# Fitting an antibody around a helical arginine

An arginine on one of the target's helices lay at the centre of this site, where loops from both antibody chains converged on it. The target was a helicase associated domain-containing protein from Streptomyces, possibly a single domain of it, and the binder was an antibody Fv. All structures and outcomes here were computed, and none was tested at the bench.

Target sequence: MFLRTRVLLPDSEIWLTGYNTLRTWVREHGHARVPSDTTVKSGDDDGTYGLGAWVSEQRRAFKAGTLKAWRVDLLNEVGMVWSVTRGSGGT

Starting design: VH: QVQLQQPGAELVKPGASVKLSCKASGYTFTGYEMNWVKQRPGQGLEWIGNILLRYDFANYNEKFKRKATLTVDTSSSTAYMQLSSLTSDDSAVYYCVRWGIVNPDSQYWGQGTLVTVSA VL: DIVMTQAAPSVSVTPGESVSISCRSSKSLEGSSGISLLYWFLQRPGQSPQLLIYRVSNRYSGVPDRFSGSGSGTAFTLRISRVEAEDVGVYYCLQETQGLGTFGAGTKLELK

Computed backbone of the complex, before any changes:
């Protein structure tokens, strides 16, 4: 499988911002169980990044079968949690 | 045991390009990235960028975006950095650093390659 | 972009005494839940840098407990107690945010 790792399209660059934010979160916390309301400071401006919402979007796209395979692979490497059970689903 | 092999030295002319190699022992790249770090003689450390070893996905320090290109060859377990349009400011030691994507304490430093840009 | 400042280019210390090395960031490094990806490295003469401290205060495996890190927000400190000859070298802080890293300029530790 050839991976498309060099992408100059705006939507891929936007997605990689979310990925790098999640990767930083994981290195800070040691896991990818991001609470759904989590926001983090953005390195690009004075605002915040909605990491919890971004993670939820990835889960939804994965369930729908619309999340690109290379994105699934990257998220798996950081320990992405794809499904939420009742006892752990406070997100 | 992880080891990173870098050539000891490269002598290059101004205006040329050079491609530095960093060969990891073993063949599994899953869960790691390669970082590249510059150190001019008698100076401090500068982070250049990183690349995910299994995927050709790189992040760059803005200062180096037009200077450095990071690539990986998973079949040979080798990461590369190409430096273009060399000047004397590019004369430095360049380290590769294999770093865990998840574990910030999982890292190994190469011994560095001394690049000398001389007419 | 984040600038990391180590204000002292060098420090001199008498063997057996303690020293502190400071590192400041131009922006808060406080991540979610107050955790910062702030690292300390030692580069001994003629060697590659080696990791001492990660996440502000966690010692890397095999690092003696006389090395300690502290700080939050924009101000971070590496403390070295009972300094020994093997501690001579240049100390660098590093921050990491969203896949981008920045080193401080380094602080050289010398023995009197």
């Amino acid at each position: 499988m050839f991976l498309r790792t060099r992408v100059l399209l705006p939507d891929s660059e936007i997605w990689l911002t979310g990925y790098n934010t999640l990767r930083t979160w994981v290195r800070e916390h040691g896991h990818a169980r991001v609470p759904s309301d989590t926001t983090v400071k953005s390195g690009d401006d004075d605002g915040t990044y909605g990491l919890g919402a971004w993670v939820s979007e990835q889960r939804r796209a994965f369930k729908a079968g619309t999340l690109k395979a290379w994105r699934v692979d990257l998220l798996n490497e950081v320990g992405m949690v794809w499904s939420v059970t009742r006892g752990s689903g406070g997100t | 045991q992880v080891q990173l092999q870098q050539p000891g030295a490269e002598l290059v002319k101004p205006g040329a390009s050079v491609k530095l190699s960093c060969k990891a022992s073993g063949y599994t790249f899953t869960g790691y990235e390669m970082n590249w770090v510059k150190q001019r003689p008698g100076q401090g450390l500068e982070w250049i960028g990183n690349i995910l070893l299994r995927y050709d996905f790189a992040n760059y320090n803005e200062k180096f975006k037009r200077k450095a290109t990071l690539t990986v060859d998973t079949s040979s377990s080798t990461a590369y950095m190409q430096l273009s349009s060399l000047t004397s400011d590019d004369s430095a030691v360049y380290y590769c650093v294999r770093w865990g994507i998840v574990n910030p304490d999982s890292q190994y430093w190469g011994q560095g390659t001394l690049v000398t840009v001389s007419a | 972009d984040i600038v990391m400042t180590q204000a002292a280019p060098s420090v001199s210390v008498t063997p057996g005494e303690s020293v502190s090395i400071s590192c400041r960031s131009s922006k808060s490094l406080e991540g979610s839940s107050g955790i910062s990806l702030l690292y300390w490295f030692l580069q001994r003469p003629g060697q590659s840098p080696q990791l001492l401290i990660y996440r502000v205060s966690n010692r890397y495996s095999g690092v003696p407990d006389r090395f300690s890190g502290s700080g939050s927000g924009t101000a971070f400190t590496l403390r070295i107690s009972r300094v020994e000859a093997e501690d001579v070298g240049v100390y660098y802080c590093l921050q990491e945010t969203q896949g981008l890293g920045t080193f401080g300029a380094g602080t050289k530790l010398e023995l009197k």

Numbering runs sequentially along each chain. Binder residues carry VH or VL, and unprefixed residues belong to the target. The central arginine, R27, formed salt bridges with VH E33 and VL E96 and lay against VH W99 and VL L37. Each round was compared with the best design so far, the parent sequence.

## Round 1: VH G100L

With VH G100L, computed binding went down. The CDR-H3 glycine had hydrogen-bonded to R27 through its backbone, whereas the leucine variant could not be placed reliably. A side chain here may have crowded the loop or disfavored its shape.

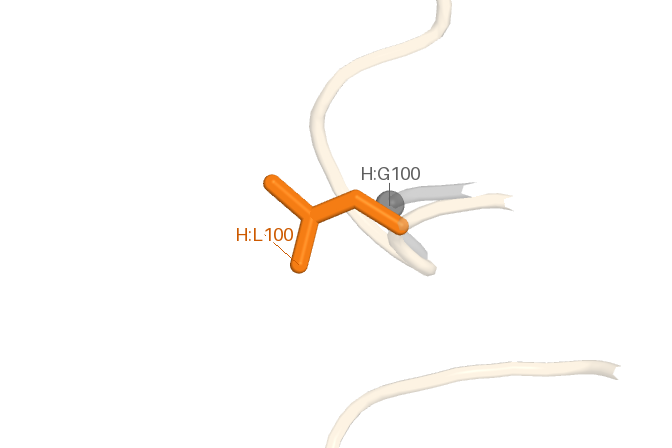
VH G100L is shown with no target residue near enough to draw; close-ups use gray for old side chains, orange for new and blue for the target. Dashes in these pictures mark polar contacts in a single prediction; the description keeps to bonds found in a majority of the models.

## Round 2: VH W99D, VL S32K and VL R55Y

The combination of VH W99D, VL S32K and VL R55Y was expected to be a much weaker binder. The tryptophan had lain against R27, VL R55 had hydrogen-bonded to that residue's backbone, and the serine had grazed the surface around E28. No dependable pose remained. Disturbing R27's partners was a plausible cause, but no change was isolated.

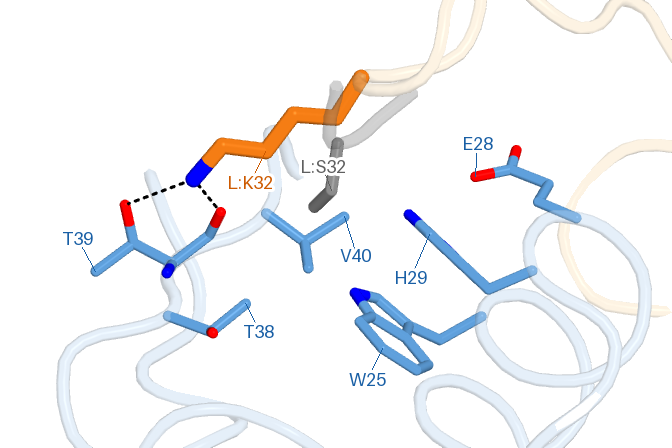
VL S32K is shown with target W25, E28, H29, T38, T39 and V40.

## Round 3: VL L37K

Computed binding fell steeply with VL L37K. The CDR-L1 leucine had nestled against T24, R27 and E28, and with lysine the binding mode became uncertain. Although E28 offered an opposite charge, a long, positive side chain probably fitted poorly beside R27.

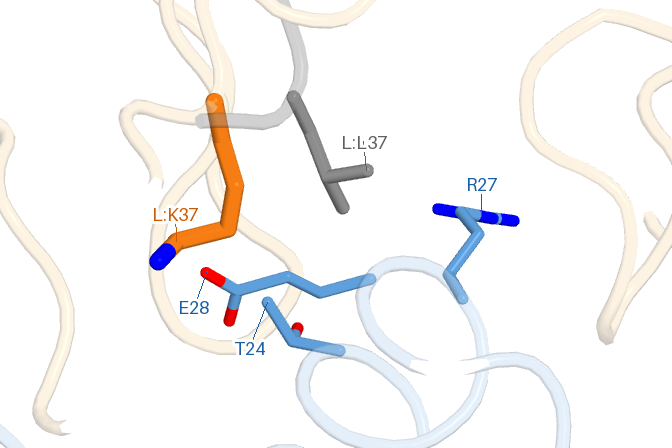
VL L37K is shown with target T24, R27 and E28.

## Round 4: VL G31R

VL G31R left computed binding essentially unchanged. The glycine had only brushed E28, while arginine hydrogen-bonded to the backbone of K41. Exposed hydrogen bonds often just replace bonds to water, which may explain why the change earned no place in the parent sequence.

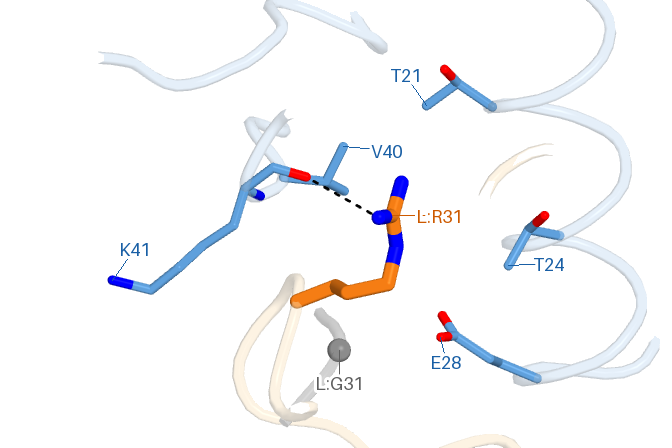
VL G31R is shown with target T21, T24, E28, V40 and K41.

## Round 5: VH E33Y, VH I101D and VL Y39E

Together, VH E33Y, VH I101D and VL Y39E gave a far weaker predicted binder. The glutamate had bridged R23 and R27, the isoleucine had rested on R23, and the tyrosine had skimmed R27. The variant had no convincing pose. New acids evidently did not compensate for what was removed, though individual effects were unresolved.

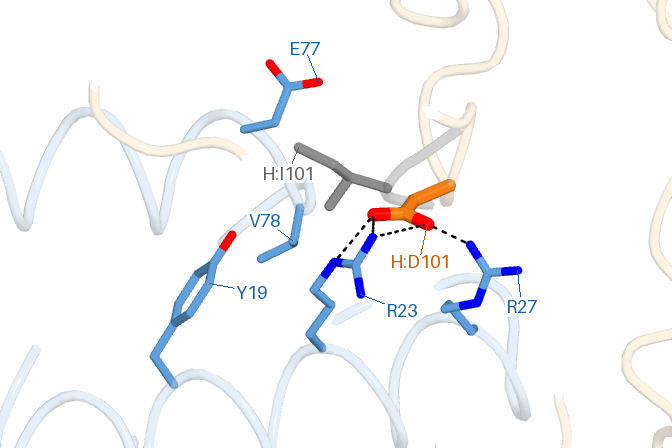
VH I101D is shown with target Y19, R23, R27, E77 and V78.

## Round 6: VH V102K

Computed binding went up with VH V102K, which entered the parent sequence. Like valine, the CDR-H3 lysine lay against V26 and V78, and VH P104 now met R27. Lysine's hydrocarbon stem could preserve nonpolar contact while its charged tip probably suited the neighborhood of E77, although no salt bridge appeared.

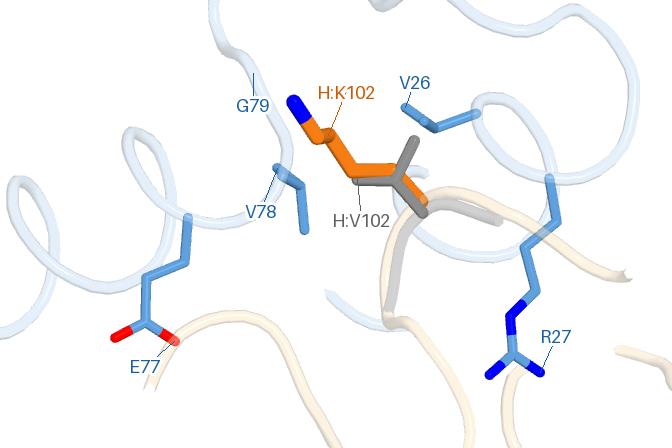
VH V102K is shown with target V26, R27, E77, V78 and G79.

## Round 7: VL Y39L

VL Y39L was expected to be a weaker binder. Neither side chain touched the target consistently, so direct contacts did not explain the decline. The tyrosine may have supported neighboring loops.

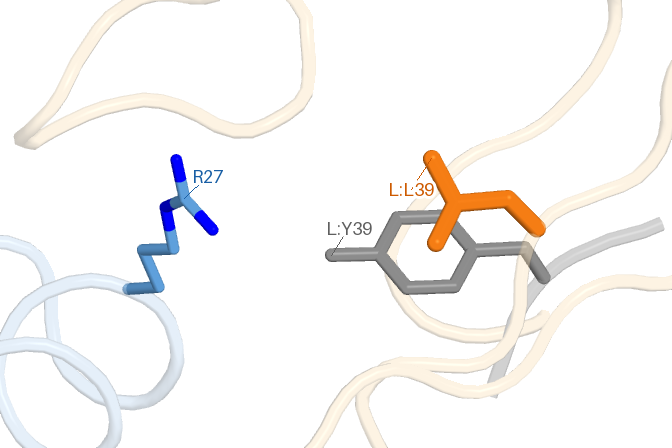
VL Y39L is shown with target R27.

## Round 8: VH Y55I

After VH Y55I, computed binding stayed about level. The CDR-H2 tyrosine had hydrogen-bonded to D73 and leaned on D73 and L74; isoleucine lay against W70 and L74. The VH E33 bridge to R27 and the VH L52 contact with Y19 disappeared. Nonpolar contact with W70 may have offset these losses, and the parent sequence stood.

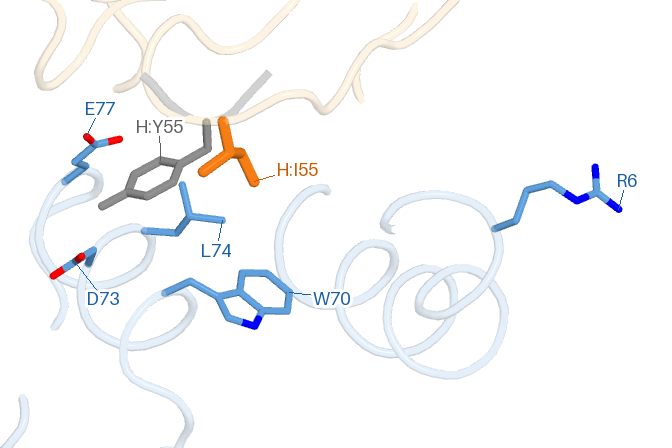
VH Y55I is shown with target R6, W70, D73, L74 and E77.

## Round 9: VH Y55P

VH Y55P made little difference to computed binding. Proline also exchanged the tyrosine's D73 contacts for W70 while keeping L74. VH R54 lost its bridge to E77, but the VH G31 backbone bonded to E77 and VL E96 paired with R23. Tyrosine was retained, although the position seemed to accept varied hydrophobic shapes.

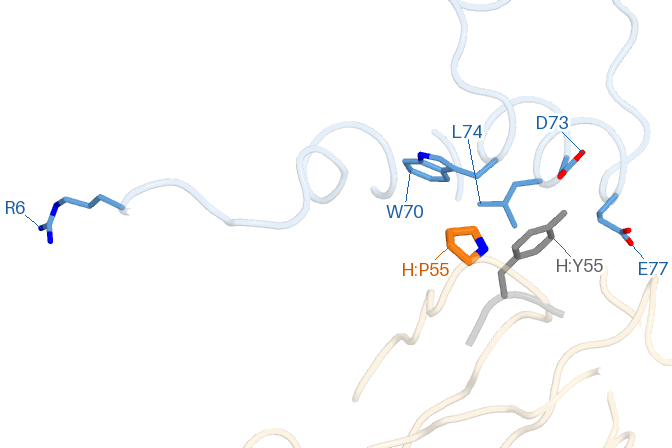
VH Y55P is shown with target R6, W70, D73, L74 and E77.

## Round 10: VL L37Y

A much weaker binder was predicted for VL L37Y. Leucine's fit against T24, R27 and E28 gave way to an unsettled pose. Since neutral tyrosine fared as poorly as lysine, limited room seemed a better common explanation than charge.

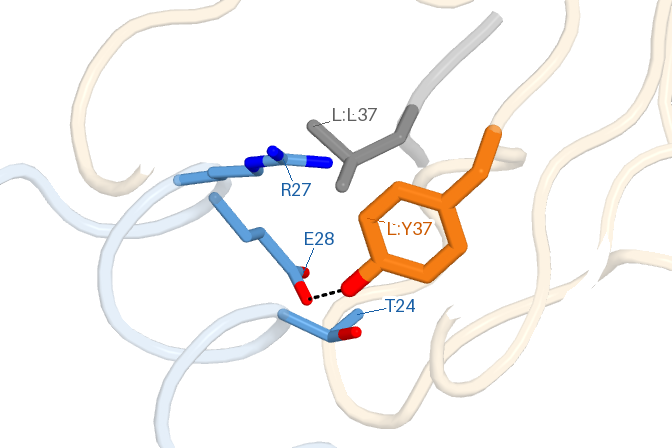
VL L37Y is shown with target T24, R27 and E28.

## Round 11: VH I101R

Computed binding held roughly steady with VH I101R. Isoleucine had contacted R23 and bonded through its backbone to R27; arginine instead hydrogen-bonded to Y19 and formed a salt bridge with E77. VL Y39 gained a bond to R27 and VL E96 a bridge to R23, while VH E33 lost its bridge to R27. The exchanges apparently balanced, and isoleucine stayed.

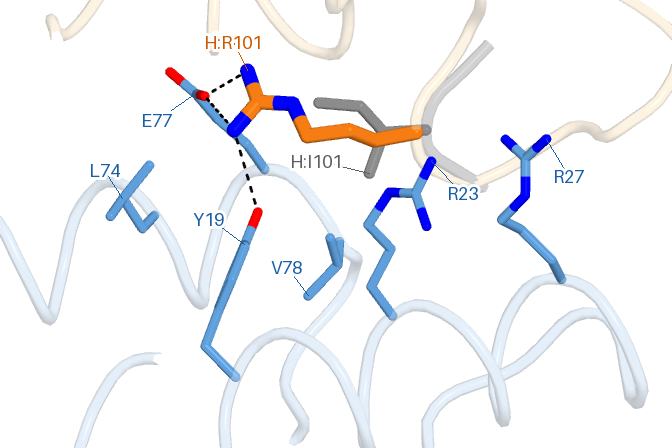
VH I101R is shown with target Y19, R23, R27, L74, E77 and V78.

## Round 12: VH R54K, VL Q98N and VL G99V

The variant carrying VH R54K, VL Q98N and VL G99V was expected to be a stronger binder and became the parent sequence. The CDR-H2 salt bridge moved from E77 to D73. In CDR-L3, the shorter asparagine gave up glutamine's hydrogen bonds to T21, T24 and G43, while valine settled against N20 and R23, which glycine had scarcely reached. VH Y55 also gained W70, and VL I35 gained H29. Closer packing may have outweighed the lost bonds, but no single change could be credited.

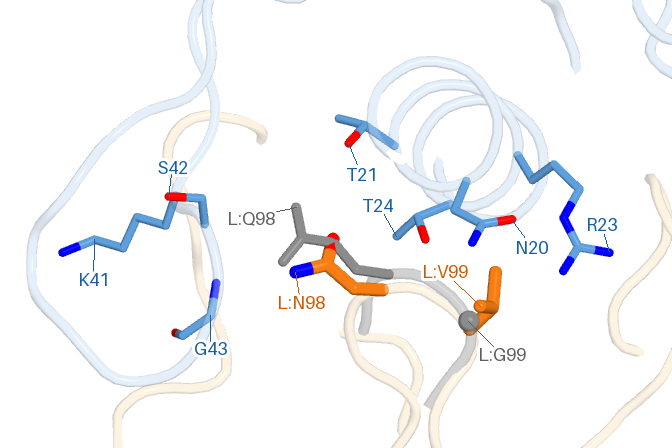
VL Q98N and VL G99V are shown with target N20, T21, R23, T24, K41, S42 and G43.

## Round 13: VH D56G

VH D56G raised computed binding and was carried forward. By now the aspartate only grazed R6, and glycine made no lasting contact. Nearby, VH T30 met E77 as the VH G31 bond to it vanished. The contacts offered no clear explanation; glycine may have let CDR-H2 turn more comfortably.

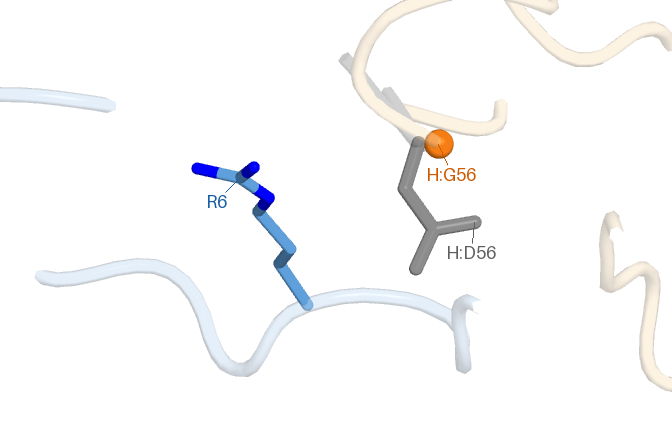
VH D56G is shown with target R6.

## Round 14: VH K54I

With VH K54I, computed binding barely moved. Lysine, which now bridged both D73 and E77, gave way to an isoleucine lying against those residues and L74. VH L52 gained contact with Y19 and R23, while VH T30 and VH K102 lost E77. Packing apparently substituted for charge pairing, and the parent sequence kept lysine.

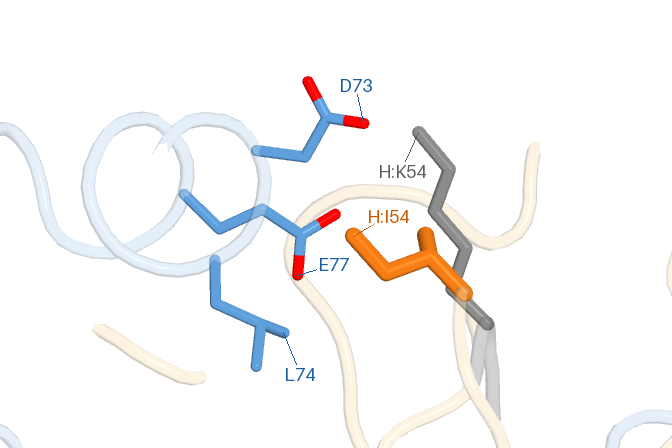
VH K54I is shown with target D73, L74 and E77.

## Round 15: VH P104Y, VL I35M and VL L37T

Computed binding dropped sharply under VH P104Y, VL I35M and VL L37T. Methionine preserved the contacts with E28 and H29, and threonine those with R27 and E28, but tyrosine lost proline's contact with R27. VH W99 also left R27, and VH K102 left V26 and E77. CDR-H3 seemed to have loosened, though the responsible change could not be singled out.

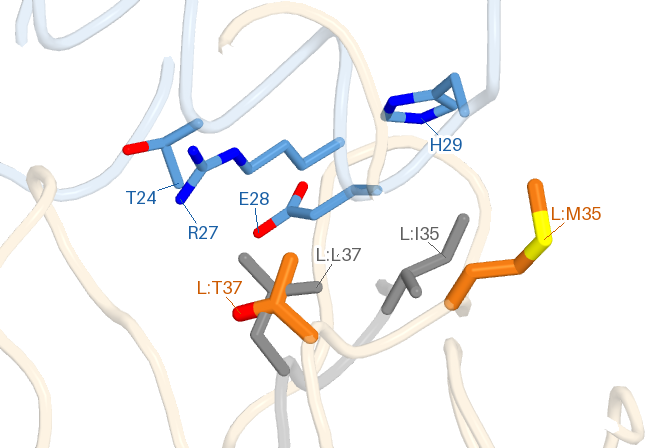
VL L37T and VL I35M are shown with target T24, R27, E28 and H29.

## Round 16: VH L52F

VH L52F lowered computed binding. Phenylalanine pressed against Y19 and R23, which leucine had only skirted, but VH K54 lost its bridges to D73 and E77, and VH K102 lost contact with E77. The ring may have displaced its neighbors, at a cost that a new bridge between VL E96 and R23 did not repay.

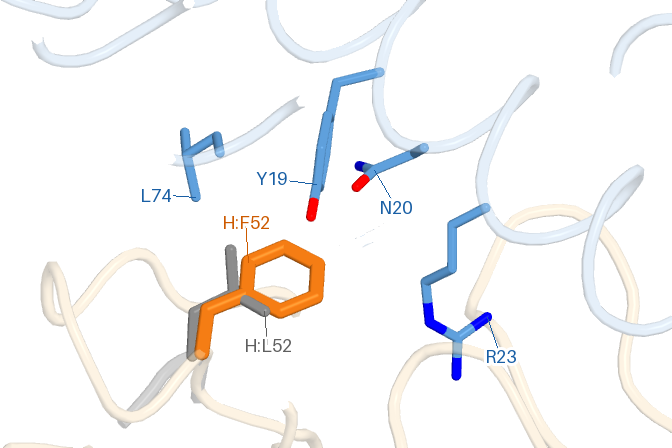
VH L52F is shown with target Y19, N20, R23 and L74.

## The resulting design

The best design came from round 13 and combined VH R54K, VH D56G, VH V102K, VL Q98N and VL G99V. It was expected to be a much stronger binder than the start, with moderate confidence in its modelled interface.

Final design: VH: QVQLQQPGAELVKPGASVKLSCKASGYTFTGYEMNWVKQRPGQGLEWIGNILLKYGFANYNEKFKRKATLTVDTSSSTAYMQLSSLTSDDSAVYYCVRWGIKNPDSQYWGQGTLVTVSA VL: DIVMTQAAPSVSVTPGESVSISCRSSKSLEGSSGISLLYWFLQRPGQSPQLLIYRVSNRYSGVPDRFSGSGSGTAFTLRISRVEAEDVGVYYCLQETNVLGTFGAGTKLELK

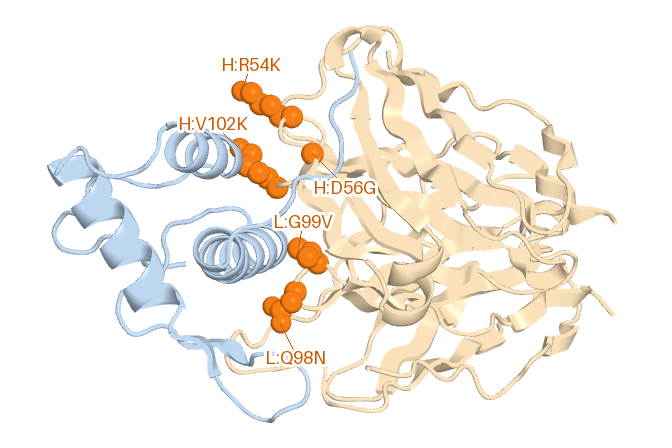
The final complex is shown with the target pale blue, the binder pale orange and the changed side chains as orange spheres.

## What this target wanted

The predictions favored enclosing R27 with acids at VH E33 and VL E96, packing from VH W99, VH P104 and VL L37, and hydrogen bonds from VL R55 and the backbone at VH G100. Of these, only the glycine and leucine were changed alone, and both were best left as they were.

Farther out, the predictions favored lysine at VH 102 over V26 and V78, and glycine at VH 56. VH 54 accepted lysine or isoleucine against D73 and E77, and VH 55 accepted several hydrophobic shapes against W70 and L74. Valine at VL 99 covered N20 and R23, though its own contribution remained unknown.

The changes to avoid were leucine at VH 100, long or bulky residues at VL 37, phenylalanine at VH 52, leucine at VL 39, and replacing several of R27's neighbors at once. New contacts alone did not ensure higher computed binding, particularly when established ones were lost.